Side-chain substitutions in a nanobody designed against a Clostridium endoglucanase

Target, the endoglucanase or one domain of it: MCIDVICAAFLHISHLDDFDISFLKEYLNIETNQIVENIITIMGASCRIQYRNIISNYLSSDNQNIVDAAEEALETLDFMVQQKER

Starting binder, a 126-residue nanobody numbered sequentially along its chain: QVQLQESGGGLVQAGGSLRLSCAASGNLFSYYNMGWYRQAPGKERELVASILITGRTNYADSVKGRFTISRDNAKNTVYLQMNSLKPEDTAVYYCAATSELVPPSRLFDVGYIAYWGQGTQVTVSS

The target site combines a nonpolar patch (Phe10, Leu11, Ile13, Leu16, Ile42, Ala45), a polar helical face (Gln34, Glu37, Asn38, Thr41, Asn65), and an acidic pair (Glu72, Glu75) near Phe79 and Met80. The binder's CDR3 covers the patch and the polar face, CDR2 meets the acidic pair and Phe79, and CDR1 rests on target Ser14, His15 and Met80.

All structures and binding effects here are model predictions, and experiments might disagree. Each mutant is built from and compared with the best design so far, called the reference.

1. R56F/S99Y/L101Y/S105A on the binder: predicted binding falls far below the reference. Binder Arg56 pairs with target Glu72 and Glu75, Ser105 hydrogen-bonds to Glu37, and Leu101 fills the nonpolar patch, which Ser99 only skirts. The mutant has no reliable pose, so lost polar bonds and crowding by the tyrosines are only possible explanations.

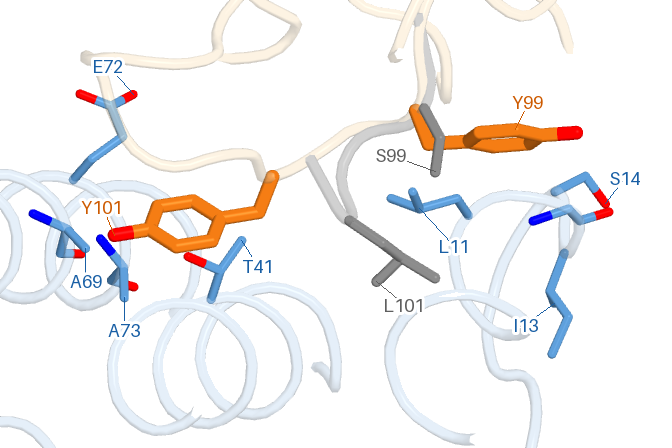
L101Y and S99Y laid onto the reference pose near target Leu11, Ile13 and Thr41, with old side chains gray, new ones orange and target residues blue. The close-ups each come from a single predicted structure, whose polar contacts are dashed; only those that persist from model to model count as bonds in the text.

2. The binder bearing E100F/P103L is predicted to stick much worse than the reference. Binder Glu100 lies against target Ala45, and Pro103 against Glu37 and Thr41. The mutant cannot be placed with confidence. Phenylalanine may be too bulky, or CDR3 may need proline's rigidity.

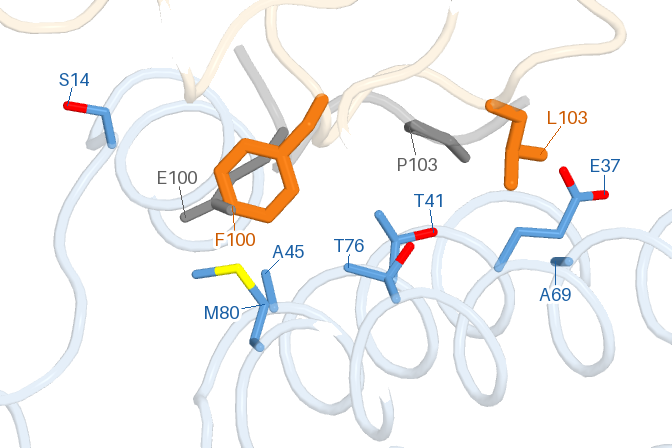
E100F and P103L near target Glu37, Thr41 and Ala45.

3. I53S/R106V is expected to weaken binding greatly. Binder Ile53 grazes target Thr76, Phe79 and Met80, while Arg106 lies on Gln34 and hydrogen-bonds to Asn38. No dependable complex emerges, but serine offers little nonpolar surface and valine lacks arginine's reach and polar tip.

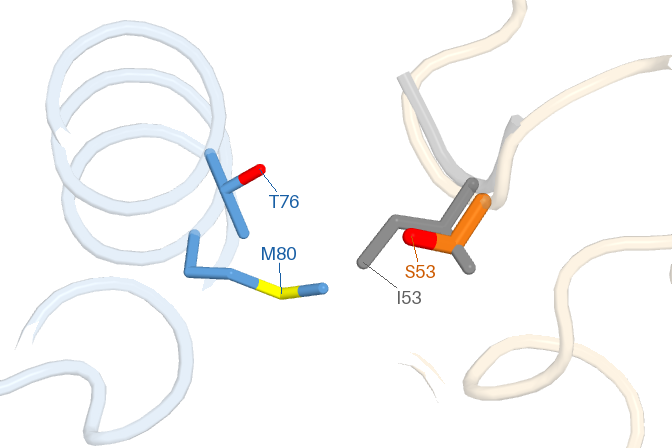
I53S near target Thr76 and Met80.

4. All told, the Y31K/L101I mutant binds more weakly in the model. Binder Tyr31 covers target His15 and Met80, and Leu101 contacts Phe10, Ile13, Leu16 and Ile42. The new pose is uncertain. Lysine removes an aromatic face and isoleucine branches closer to the backbone, and either change could spoil the fit.

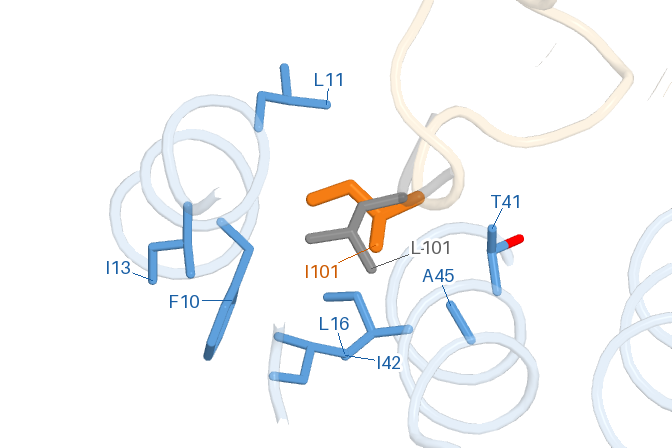
L101I near target Phe10, Ile13, Leu16 and Ile42.

5. The short version for E100I/R106K: likely much better binding. Binder Ile100 keeps the contact with target Ala45 and adds Met80, plausibly because these nonpolar neighbors suit a compact hydrocarbon better than a carboxylate. Lys106 loses the bond to Asn38 and only brushes Gln34. Elsewhere, binder Ile53 settles on Phe79, Leu101 reaches Ala45, and Ser105 leaves Asn65 but adds a backbone hydrogen bond to Glu37. The contacts point toward Ile100, although neither substitution is tested alone. This mutant becomes the reference.

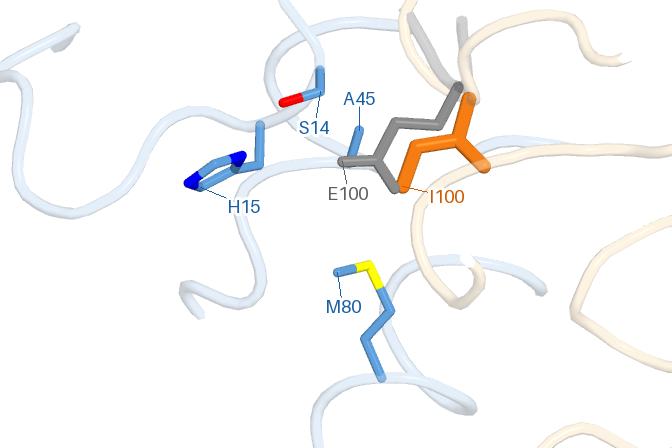
E100I near target Ala45 and Met80.

6. With L28S/P103L/P104A, the binder is predicted to hold the target far more loosely. Binder Ser28 retains little of leucine's contact with target His15, and Ala104 gives up proline's packing on Ala69 and Glu72. Leu103 still meets Glu37 and Thr41, but Ser105 loses its hydrogen bonds to Glu37, suggesting that the loop shifts without its prolines.

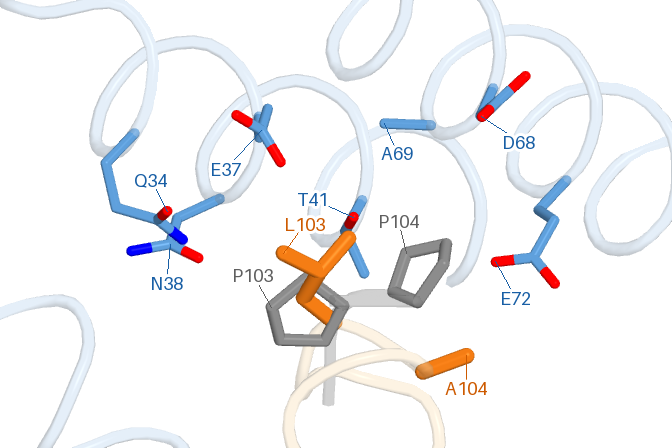
P103L and P104A near target Glu37, Thr41, Ala69 and Glu72.

7. I53P/R56F/S99G on the binder: predicted binding drops sharply. In the reference, binder Ile53 rests on target Phe79 and Met80, Arg56 pairs with the acidic residues, and Ser99 grazes Ile13. No trustworthy pose is found. Phenylalanine cannot form a salt bridge, and proline and glycine may disturb their loops.

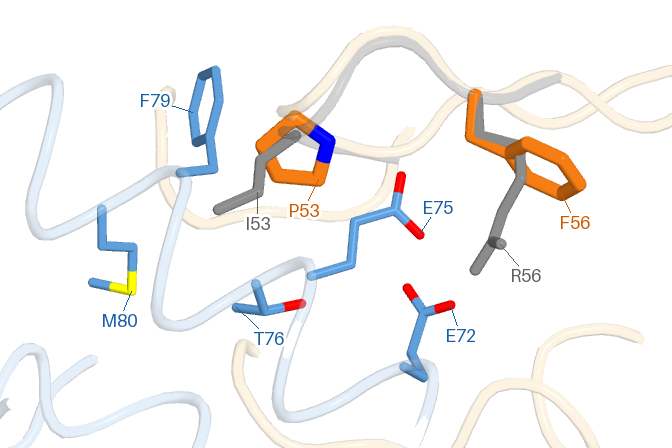
I53P and R56F laid onto the reference pose near target Glu72, Glu75, Phe79 and Met80.

8. The binder bearing T54R/R56E/P104I is expected to stick worse than the reference. Binder Arg54 replaces threonine's hydrogen bond to target Glu75 with salt bridges to Glu72 and Glu75, and stays on Phe79. Ile104 trades Ala69 for Asp68. However, Glu56 puts negative charge beside target Glu72, and this repulsion may outweigh any benefit.

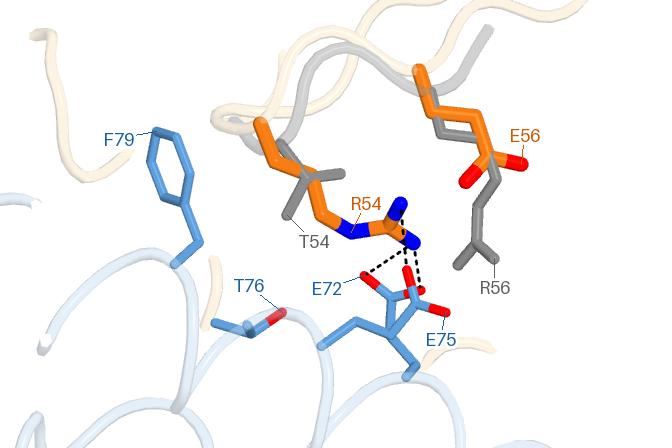
T54R and R56E near target Glu72, Glu75 and Phe79.

9. The modelled effect of I53L/L101I/V102W is to weaken binding. Binder Leu53 preserves the contacts with target Phe79 and Met80. Ile101, however, meets only Phe10, where leucine reaches Ile13, Leu16, Ile42 and Ala45, and Trp102 leaves Leu11 for Cys7. Binder contacts with Ser14, Glu37 and Glu72 also suffer, suggesting that the nonpolar patch demands a particular shape.

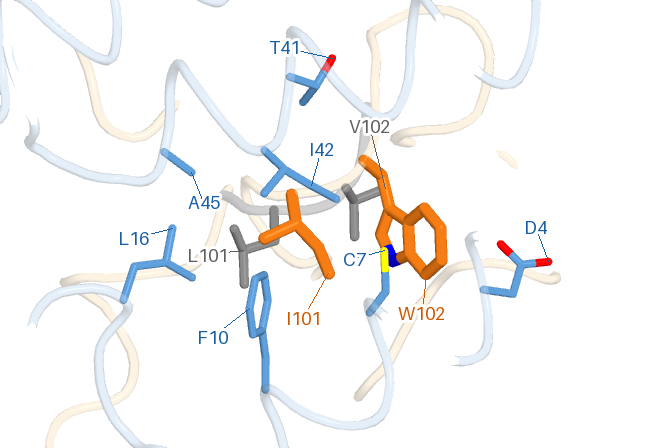
L101I and V102W near target Cys7, Phe10, Leu16 and Ile42.

10. All told, the T54A/P104S mutant binds about as well as the reference in the model. Binder Ala54 loses the hydrogen bond to target Glu75 but still contacts Glu75 and Phe79, and Ser104 keeps Ala69 while releasing Glu72. Binder Arg56 also releases Glu72, while Leu52 meets it and Ile53 gains Thr76. Both substituted positions seem tolerant, but the reference stands.

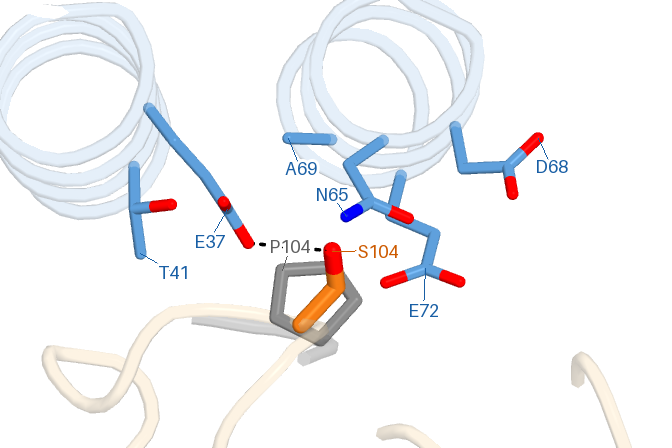
P104S near target Ala69 and Glu72.

11. The short version for I53S/S105L/Y112G: likely much worse binding. The pose is unresolved. The substitutions remove the side chains of binder Ile53, which covers target Phe79 and Met80, Ser105, which bonds to Glu37, and Tyr112, which covers Leu11. Any of these losses could contribute.

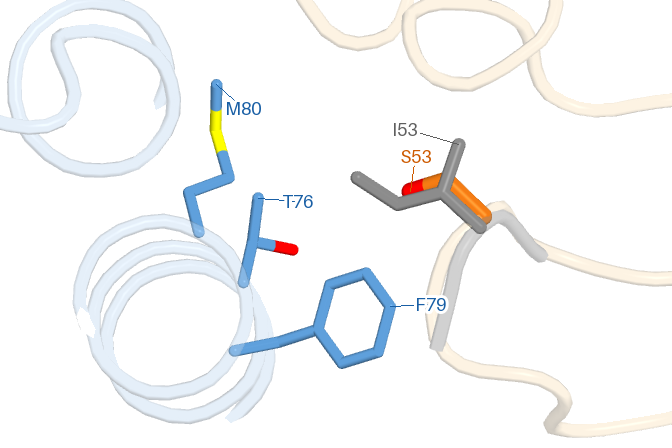
I53S laid onto the reference pose near target Thr76, Phe79 and Met80.

12. With R56Y/V102R/S105N, the binder is predicted to hold far more loosely, and no convincing pose results. Tyrosine lacks the charge that binder Arg56 offers the acidic pair, and arginine puts a charge where Val102 meets target Leu11. Asparagine can donate hydrogen bonds, though perhaps not with the geometry Ser105 presents to target Glu37.

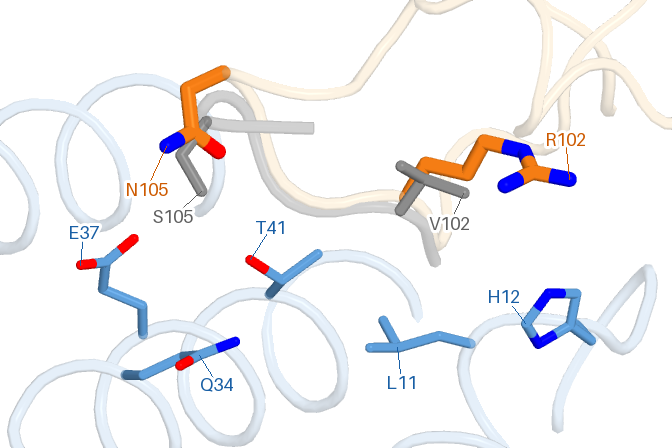
S105N and V102R near target Leu11, Gln34 and Glu37.

13. Y31F/V102A on the binder: predicted binding is far down. Binder Phe31 keeps tyrosine's contacts with target Ser14, His15 and Met80, whereas Ala102 scarcely reaches Leu11. Lost packing at position 102 is the likelier cause, though the contacts hardly explain so large a fall.

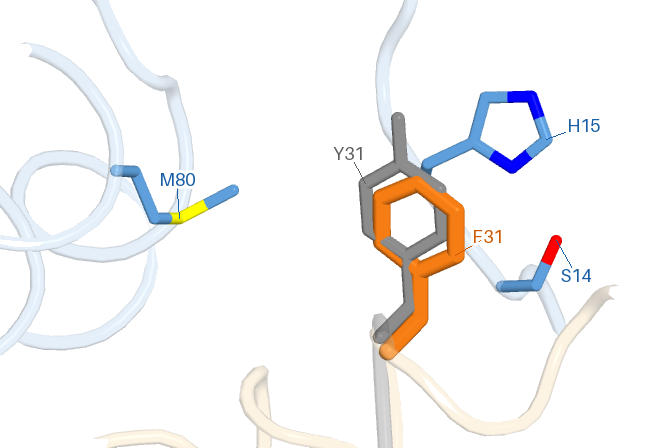
Y31F near target Ser14, His15 and Met80.

14. The binder bearing S105R/L107R/Y112L is predicted to stick better than the reference. Binder Arg105 exchanges serine's hydrogen bonds to target Glu37 for a salt bridge and lies along Gln34. Leu107 has no stable contact, but Arg107 pairs with target Glu72, which binder Arg56 relinquishes. Leu112 covers target Leu11 as tyrosine does, while Pro103 slips off Glu37. Added positive charge plausibly suits this acidic surface. This mutant becomes the reference.

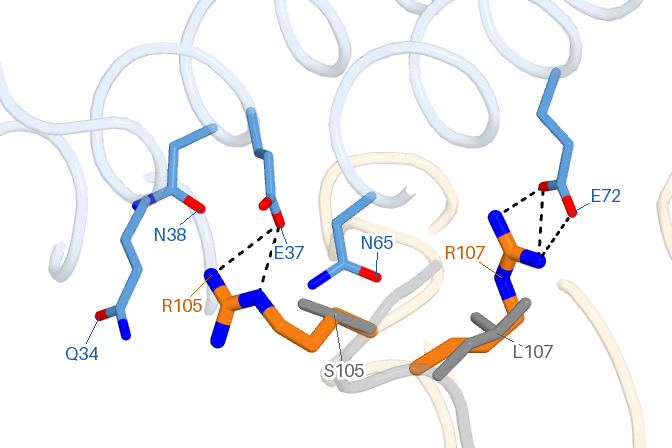
S105R and L107R near target Gln34, Glu37 and Glu72.

15. S99Q/V102L is expected to weaken binding. In this reference, binder Ser99 hydrogen-bonds to the backbone of target Ile13. Gln99 bonds to the backbones of both Ile13 and Leu11, and Leu102 keeps valine's contact with Leu11. Yet binder Tyr31 loses Met80 and Leu112 loses Leu11, so the larger side chains may displace their neighbors.

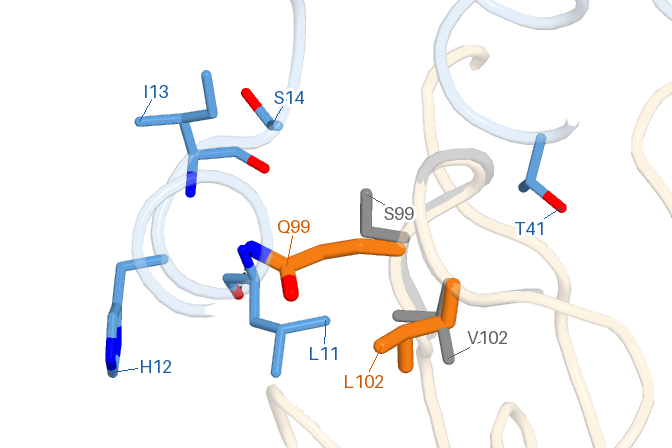
S99Q and V102L near target Leu11 and Ile13.

16. All told, the P104A/R105T/F108A/Y115K mutant binds more strongly in the model. Binder Thr105 gives up the salt bridge but hydrogen-bonds to target Gln34 and Glu37, engages Glu37 through its backbone too, and packs against Asn65. Binder Lys106 gains target Leu11. Ala104 retains little of proline's contact with Ala69 and Glu72, and positions 108 and 115 make no lasting target contact before or after. The Thr105 network is a plausible source of the gain, but is not isolated. This mutant becomes the reference.

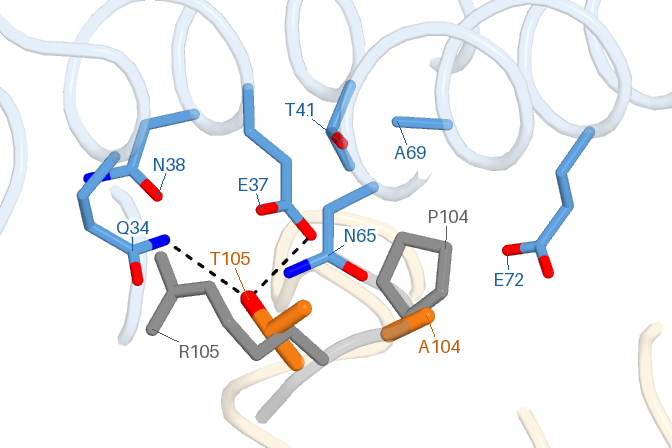
R105T and P104A near target Gln34, Glu37, Asn65 and Glu72.

Mutant 16 is the best design overall, with a confidently modelled interface and much stronger predicted binding than the start. It carries E100I/P104A/S105T/R106K/L107R/F108A/Y112L/Y115K.

Final binder: QVQLQESGGGLVQAGGSLRLSCAASGNLFSYYNMGWYRQAPGKERELVASILITGRTNYADSVKGRFTISRDNAKNTVYLQMNSLKPEDTAVYYCAATSILVPATKRADVGLIAKWGQGTQVTVSS

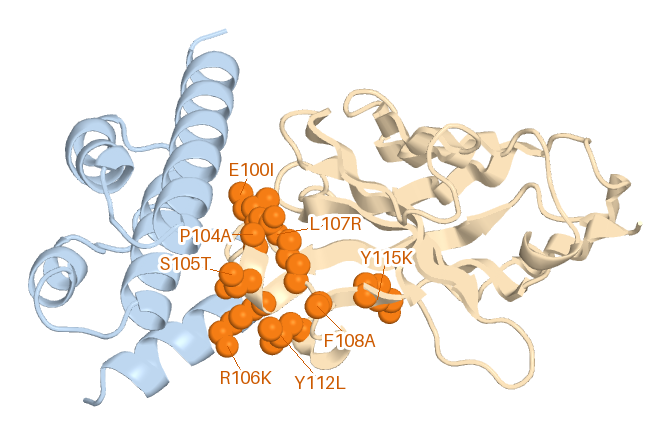
The final complex, with the target pale blue, the binder pale orange, and side chains that differ from the start as orange spheres.

Because the substitutions come in groups, what this target wants must be inferred. The predictions favor closely fitted aliphatic side chains in CDR3: binder Ile100 on target Ala45 and Met80, Leu101 among Ile13, Leu16 and Ile42, and Val102 and Leu112 on Leu11. Binder Ile53 and Tyr31 extend the nonpolar cover across target Phe79, Met80 and His15.

On the polar surface, the predictions favor a well-placed hydrogen-bond donor at binder position 105, here threonine, for target Glu37, and positive charges at 56 and 107 for Glu75 and Glu72. They also favor keeping binder Ser99 and Pro103, while positions 54 and 104 appear more forgiving. They argue against negative charge beside the acidic pair, aromatic replacements at binder positions 56 and 99 to 102, and even modest changes to the shape of Leu101 or Val102.